# A nanobody against a bacterial UPF0102 protein

Target, UPF0102 protein DDZ40_03810: MVPDKRLTGQEGEDRAAIVLKKEGYRIIATNFRSPFGEIDIIAEEDGCLVFVEVKRRKGRTFGTSFEAIDARKKRHIIRSAQVYLKTNRSLGRRVRFDVVGIDGDEVRLIRHAFGEEKG

Starting nanobody: QVQLQESGGGLVQPGGSLRLSCAASGSISSNDFVGWYRQAPGKQREPVAISIDDGDIGYAEPVKGRFTISRDNAQNKVYLQMNSLKPEDTAVYYCWLYDDAEGPSSWGQGTQVTVSS

Computed backbone of the complex, before any changes:
Amino acid sequence: MVPDKRLTGQEGEDRAAIVLKKEGYRIIATNFRSPFGEIDIIAEEDGCLVFVEVKRRKGRTFGTSFEAIDARKKRHIIRSAQVYLKTNRSLGRRVRFDVVGIDGDEVRLIRHAFGEEKG
Amino acid sequence: QVQLQESGGGLVQPGGSLRLSCAASGSISSNDFVGWYRQAPGKQREPVAISIDDGDIGYAEPVKGRFTISRDNAQNKVYLQMNSLKPEDTAVYYCWLYDDAEGPSSWGQGTQVTVSS
């Protein structure tokens, strides 16, 4: 039961949500599950619907850059976002994909971290 | 607006199989999202299986390896083969279609699947 990865992952998502709220985001949902995968946080900023991936690194001995999300994971996030949009009638909304990186005590928000290849 | 009608639901014992069919009143385009959602008593409707025309098929984790979605665009039909059924699969199953040209999602009326001894 304790400790497990679920508790650690929830702590990271909670810290990400705090940062997003301070940056003016409004949290709509967390841990959205689809047949293509999971989206950690769905939020809104300035009329834009934002799908957020929370990444946590182990240690910082080799630098501060967050690794690029690989193409397969990007596709899964994009597909899950498409399911959300089509299910929830989010017509004509601008959409964006952000990353929140957590590295020890440091939290970084990366807006527009990647885009949907089809448009 | 496309109308969807499900069939094939019923009562089945654990470990059994059912095949759900969904007939669409209009054409299913190669660009349409099609899928199956389910809603158990007291729970929210959740996606179970979704087929995207570029060959991407997704399954919810609890049904992976047991359920198979397929579509026949020429016949305007969508299918869900459900094998190794468990009591937790008991729900109303809804056919779902998102038509890029028509906009909002279309839903069927649902078919009850009950897995019980």
């Amino acid at each position: 039961m304790v400790p497990d990865k679920r508790l650690t992952g929830q702590e990271g998502e909670d810290r990400a949500a705090i940062v997003l709220k301070k940056e003016g985001y409004r949290i709509i949902a967390t841990n959205f599950r689809s047949p293509f995968g999971e989206i950690d946080i769905i939020a809104e900023e300035d009329g834009c619907l934002v799908f957020v991936e929370v990444k946590r690194r182990k240690g910082r001995t080799f630098g501060t850059s967050f690794e690029a999300i690989d193409a397969r994971k990007k596709r899964h996030i994009i597909r899950s976002a498409q399911v959300y949009l089509k299910t929830n009638r989010s017509l004509g909304r601008r959409v964006r994909f952000d990353v929140v990186g957590i590295d020890g005590d440091e939290v970084r928000l990366i807006r527009h971290a990647f885009g949907e290849e089809k448009g | 607006q496309v109308q969807l009608q499900e069939s094939g639901g019923g009562l089945v014992q654990p470990g059994g199989s059912l095949r759900l069919s969904c007939a669409a009143s209009g054409s299913i385009s190669s660009n349409d999202f099609v899928g199956w959602y389910r809603q158990a008593p007291g729970k929210q409707r959740e996606p179970v299986a979704i087929s995207i025309d570029d060959g991407d098929i997704g399954y919810a984790e609890p049904v992976k390896g047991r359920f198979t979605i397929s579509r026949d665009n020429a016949q305007n039909k969508v299918y869900l083969q459900m094998n190794s059924l468990k009591p937790e699969d008991t729900a109303v199953y809804y056919c779902w279609l998102y038509d890029d040209a028509e906009g909002p999602s279309s839903w069927g009326q649902g078919t009850q699947v009950t897995v019980s001894s």

The site combines a target helix carrying R79, Q82, V83, K86 and T87 with a target loop carrying P35 and F36. Numbering is sequential along each chain, not by an antibody scheme, and mutations are always in the binder. Every structure and binding verdict here comes from computation rather than experiment.

## The CDRs along the helix

Step 1 pairs D54E in CDR2 with G103K in CDR3. D54 forms a salt bridge with target R79, while G103 makes no lasting contact. As far as predicted binding goes, the pair is detrimental. The variant cannot be placed reliably, so the cause is unclear.

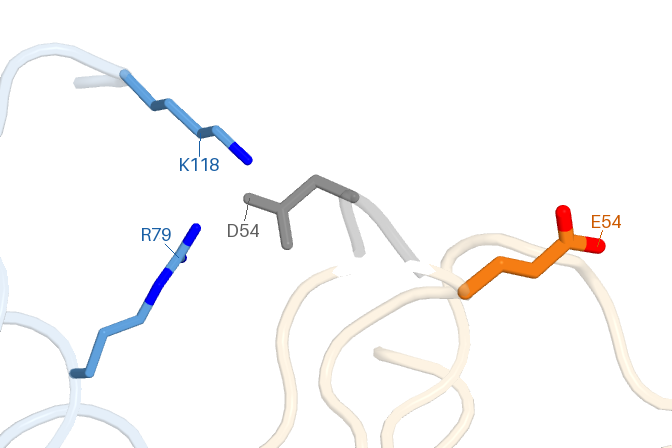
D54E overlaid on the earlier pose near target R79 and K118, with old side chains gray, new ones orange and target residues blue. Each close-up shows one of several predicted models, with close polar atoms joined by dashes; the description keeps to bonds found in a majority of the models.

Step 2 makes F33R and Y59P. F33, in CDR1, rests against target Q82 and K86, and Y59, in CDR2, shares a backbone hydrogen bond with target P35. Once these are made, the binder is expected to grip far more loosely than the running best. Its placement is uncertain. Arginine may repel target K86, and proline has no backbone NH to donate.

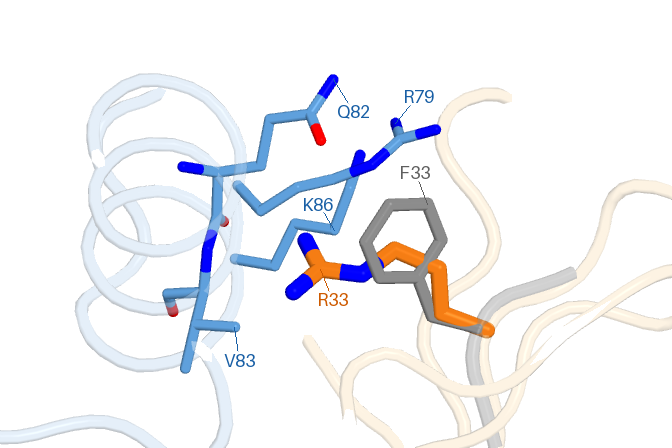
F33R overlaid on the earlier pose, with target R79, Q82, V83 and K86.

Step 3 makes I52P and I57F in CDR2. I52 lies against target F36 and R79, and I57 grazes F36. The predicted effect is weaker binding. No dependable pose emerges, though proline could plausibly distort CDR2.

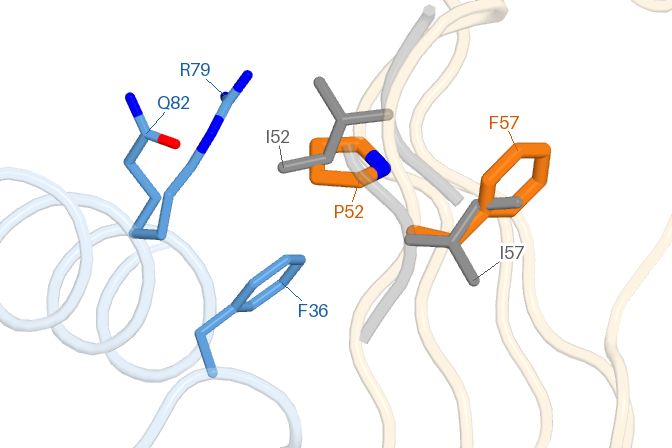
I52P and I57F with target F36, R79 and Q82.

Step 4 combines F33S, beside target Q82 and K86, with I52L, beside target F36 and R79. Consider the computed verdict: this pair improves binding and becomes the running best. S33 hydrogen-bonds to target K86, L52 keeps the F36 contact, and binder D53 gains a salt bridge to K86. Removing the ring may give that lysine room to reach polar partners.

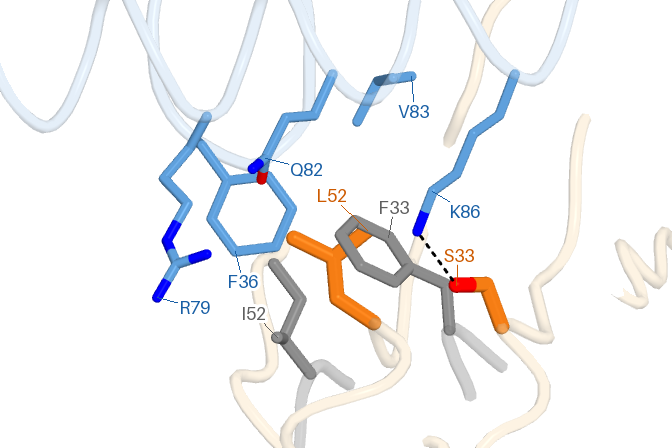
I52L and F33S with target F36, R79, Q82, V83 and K86.

Step 5 makes D54E and G103R, replacing the aspartate paired with target R79 and a glycine without steady contacts. Predicted affinity rises, and both are carried forward. Neither new side chain holds a contact, so the gain is unexplained. D54E also appears in step 1, a reminder that outcomes can depend on the accompanying residues.

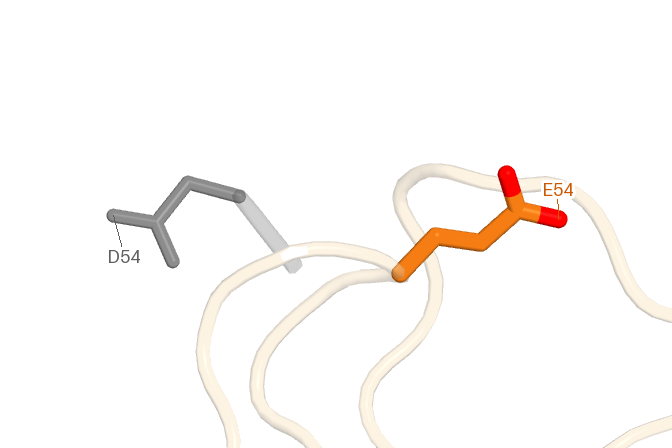
D54E, with the old binder overlaid on the new pose and no target residue near enough to draw.

## Around target K86

Step 6 makes S33D and Y98V. S33 hydrogen-bonds to target K86, and Y98, in CDR3, leans on the same lysine. Note the prediction: affinity weakens greatly. D33 forms a salt bridge with K86 and V98 still touches it, but binder P104 loses a contact with target R89. Valine may cover the lysine less well than a ring, and a new salt bridge guarantees nothing.

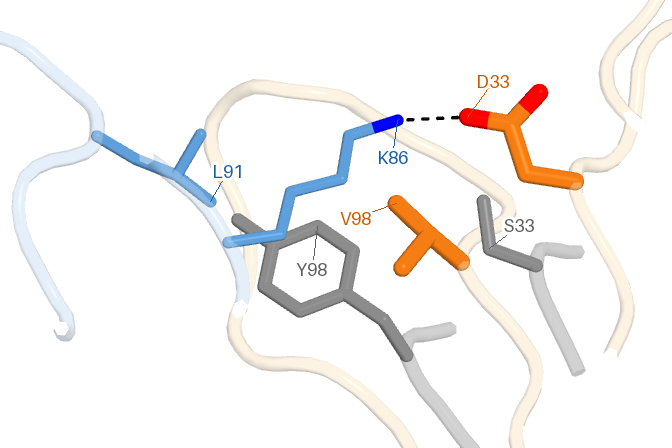
Y98V and S33D with target K86 and L91.

Step 7 makes W96G and P104Q in CDR3, where W96 presses against target K86 and P104 against target R89. For modelled binding, the pair is severely detrimental. G96 has no stable contact and Q104 only brushes target L91. Binder P47 gains contact with target V83, but hydrogen bonds from binder Y37 and S105 to the helix disappear. Losing the large indole probably leaves a gap.

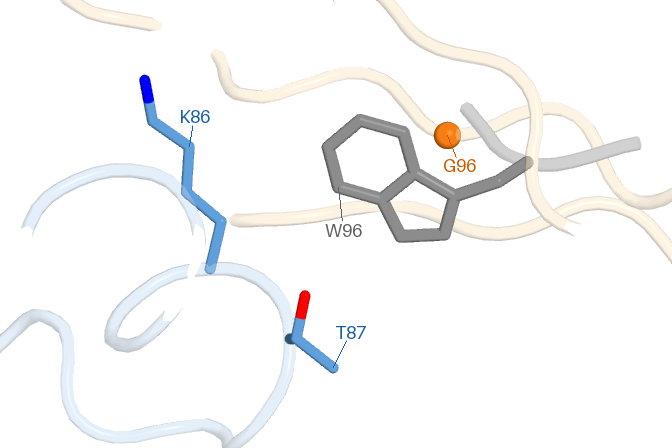
W96G with target K86 and T87.

## CDR2 between helix and loop

Step 8 makes L52I and P104S. L52 now touches target F36, R79 and Q82, and P104 touches target R89. With these made, the binder is predicted to grip about as tightly as the running best, which stays unchanged. I52 keeps all three partners, while S104 has none. Either aliphatic isomer seems to fit here, and the R89 contact looks dispensable.

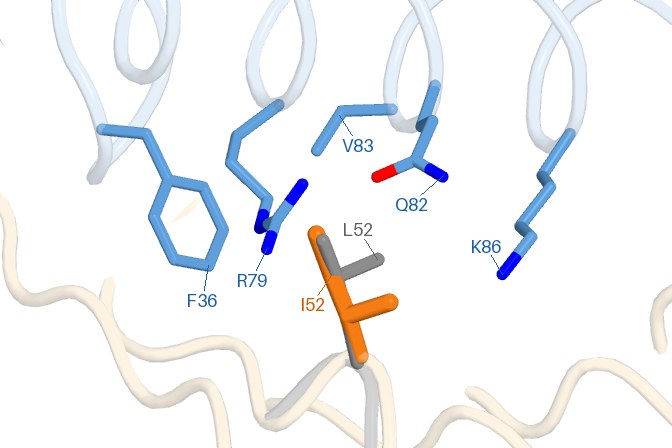
L52I with target F36, R79, Q82, V83 and K86.

Step 9 makes L52R and Y59H, altering the leucine between target F36 and R79 and the tyrosine whose backbone bonds to target P35. The expected effect is much weaker binding. The pose is unreliable, but a positive charge beside target R79 is a plausible liability.

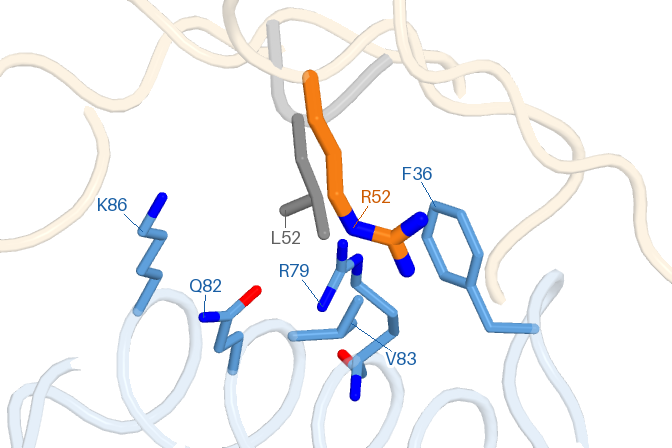
L52R overlaid on the earlier pose, with target F36, R79, Q82, V83 and K86.

Step 10 makes S33F and L52I, returning the partners of target K86 and F36 to their starting identities. Consider the computed result: binding is far worse, with no trustworthy placement. Since I52 is tolerated in step 8, suspicion falls on the bulky F33, although it is never tested alone.

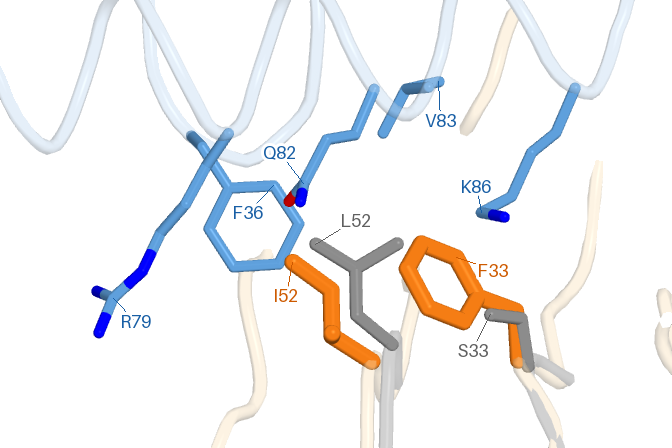
L52I and S33F with target F36, R79, Q82, V83 and K86.

## Aromatics and acids in CDR2 and CDR3

Step 11 modifies CDR3 through Y98F and E102L. Y98 rests on target K86, and E102 has no regular partner. Predicted affinity falls. F98 keeps the lysine contact and L102 finds none, while binder Y37 loses its packing with target T87 and binder S105 its hydrogen bond to the K86 backbone. CDR3 may have shifted.

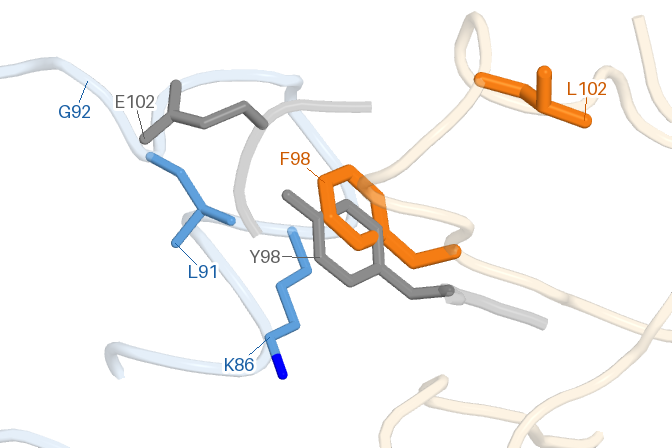
Y98F and E102L with target K86, L91 and G92.

Step 12 pairs Y98F, beside target K86, with G55D, at a CDR2 position without steady contacts. Note that computed affinity improves, making this the running best. F98 touches both target K86 and L91, while D55 has no partner. The nonpolar ring may suit the leucine, or the acid may complement the basic helix. The contrast with step 11 suggests that the accompanying mutation matters.

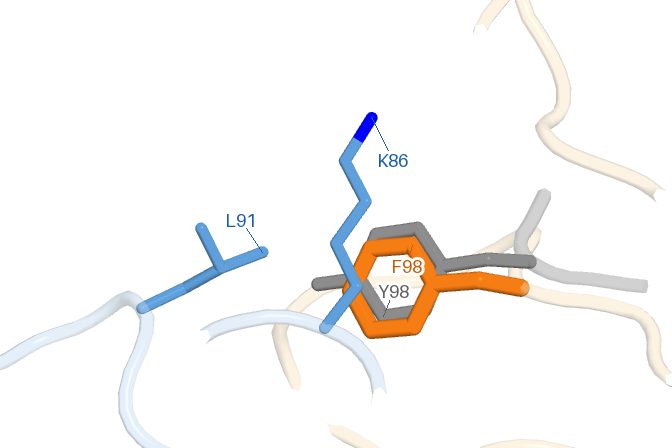
Y98F with target K86 and L91.

Step 13 makes D56Y and Y59F in CDR2. D56 lies against target R79 and forms a salt bridge with it, and Y59 bonds to target P35. Where predicted binding is concerned, the pair is detrimental. Y56 keeps the packing but not the salt bridge, F59 keeps the backbone bond, and binder P104 leaves target R89. The lost charge pairing is the likeliest cause.

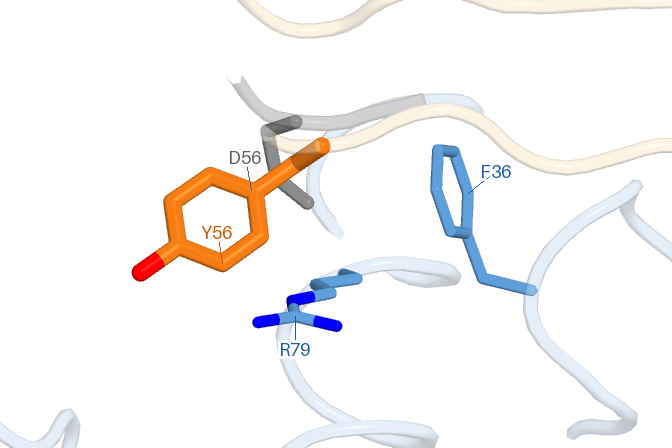
D56Y with target F36 and R79.

Step 14 makes L52Y and I57F. L52 touches target F36, R79 and Q82, and I57 just reaches F36. Once both are made, the expected grip is far looser than that of the running best. The model cannot settle on a placement; two added rings may crowd this space.

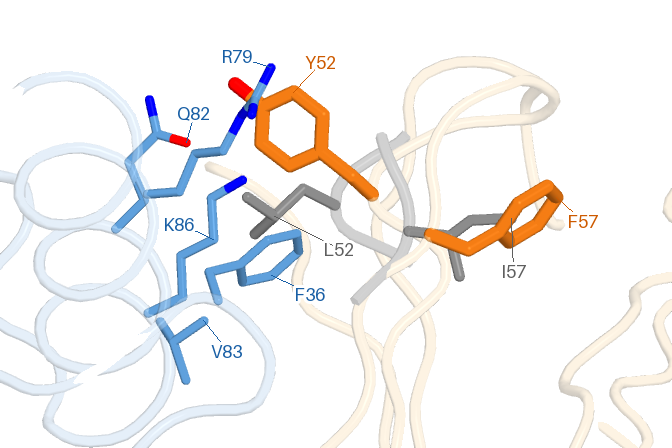
L52Y and I57F overlaid on the earlier pose, with target F36, R79, Q82, V83 and K86.

Step 15 makes P104E and S105D. P104 touches target R89, and S105 hydrogen-bonds to the backbone of target K86. The predicted effect is stronger binding, and both join the running best. E104 has no steady partner and D105 merely skims target K86 and T87. Binder W96 gains contact with T87 as binder Y37 loses it. These contacts hardly explain the gain, but long-range attraction to a basic surface might.

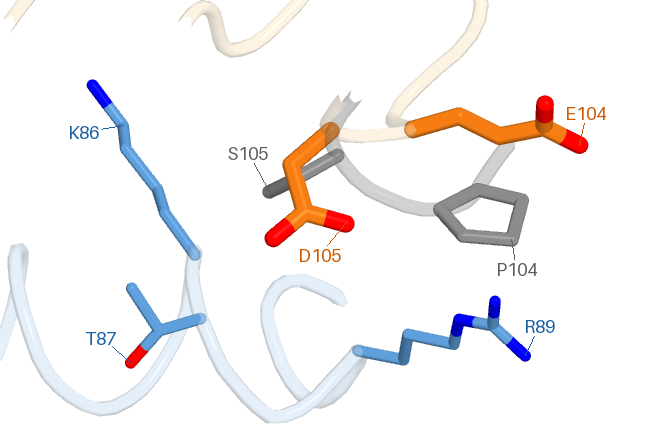
S105D and P104E with target K86, T87 and R89.

Step 16 makes L52P and F98Y. L52 meets target F36, R79 and Q82, and F98 meets target K86 and L91. Consider the prediction: binding worsens sharply. Y98 keeps both partners, but P52 retains only F36, and binder D56 no longer nestles against target R79. This points to proline loosening the fit of CDR2 against the helix.

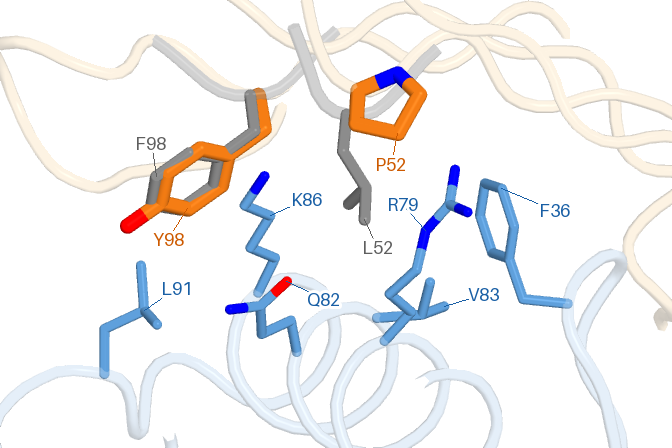
L52P and F98Y with target F36, R79, Q82, V83, K86 and L91.

## The whole interface

The best design comes from step 15 and carries F33S, I52L, D54E, G55D, Y98F, G103R, P104E and S105D. It is predicted to bind far better than the start, with a confidently modelled interface.

Final nanobody: QVQLQESGGGLVQPGGSLRLSCAASGSISSNDSVGWYRQAPGKQREPVAISLDEDDIGYAEPVKGRFTISRDNAQNKVYLQMNSLKPEDTAVYYCWLFDDAEREDSWGQGTQVTVSS

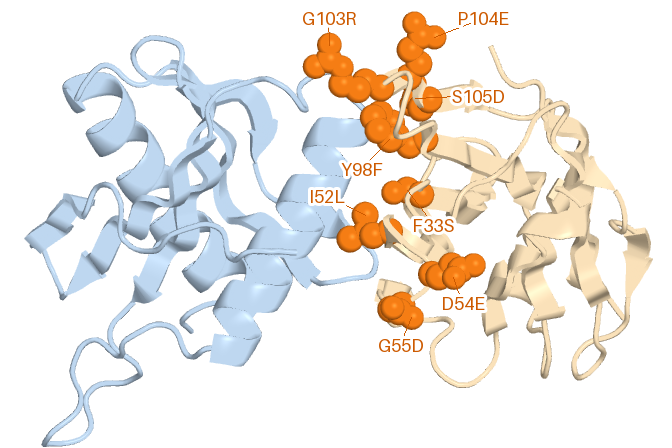
The final complex, with the target pale blue, the binder pale orange and side chains that differ from the start as orange spheres.

Because mutations come in pairs, preferences at single positions remain inferences. Around target K86, the predictions favor a small hydrogen-bonding serine at binder position 33 and aromatic rings at 96 and 98, which also reach target T87 and L91. Between target F36 and R79, they favor leucine or isoleucine at 52, with an aspartate at 56 to pair with the arginine. Binder P47 and I50, never varied, supply nonpolar contact with the target loop, and the backbone of binder 59 bonds to target P35.

The predictions also tend to favor acids at the rim, at binder 55, 104 and 105. They argue against bulk or charge at 33, small side chains at 96 or 98, proline, arginine or tyrosine at 52, proline at 59, and giving up the acid at 56.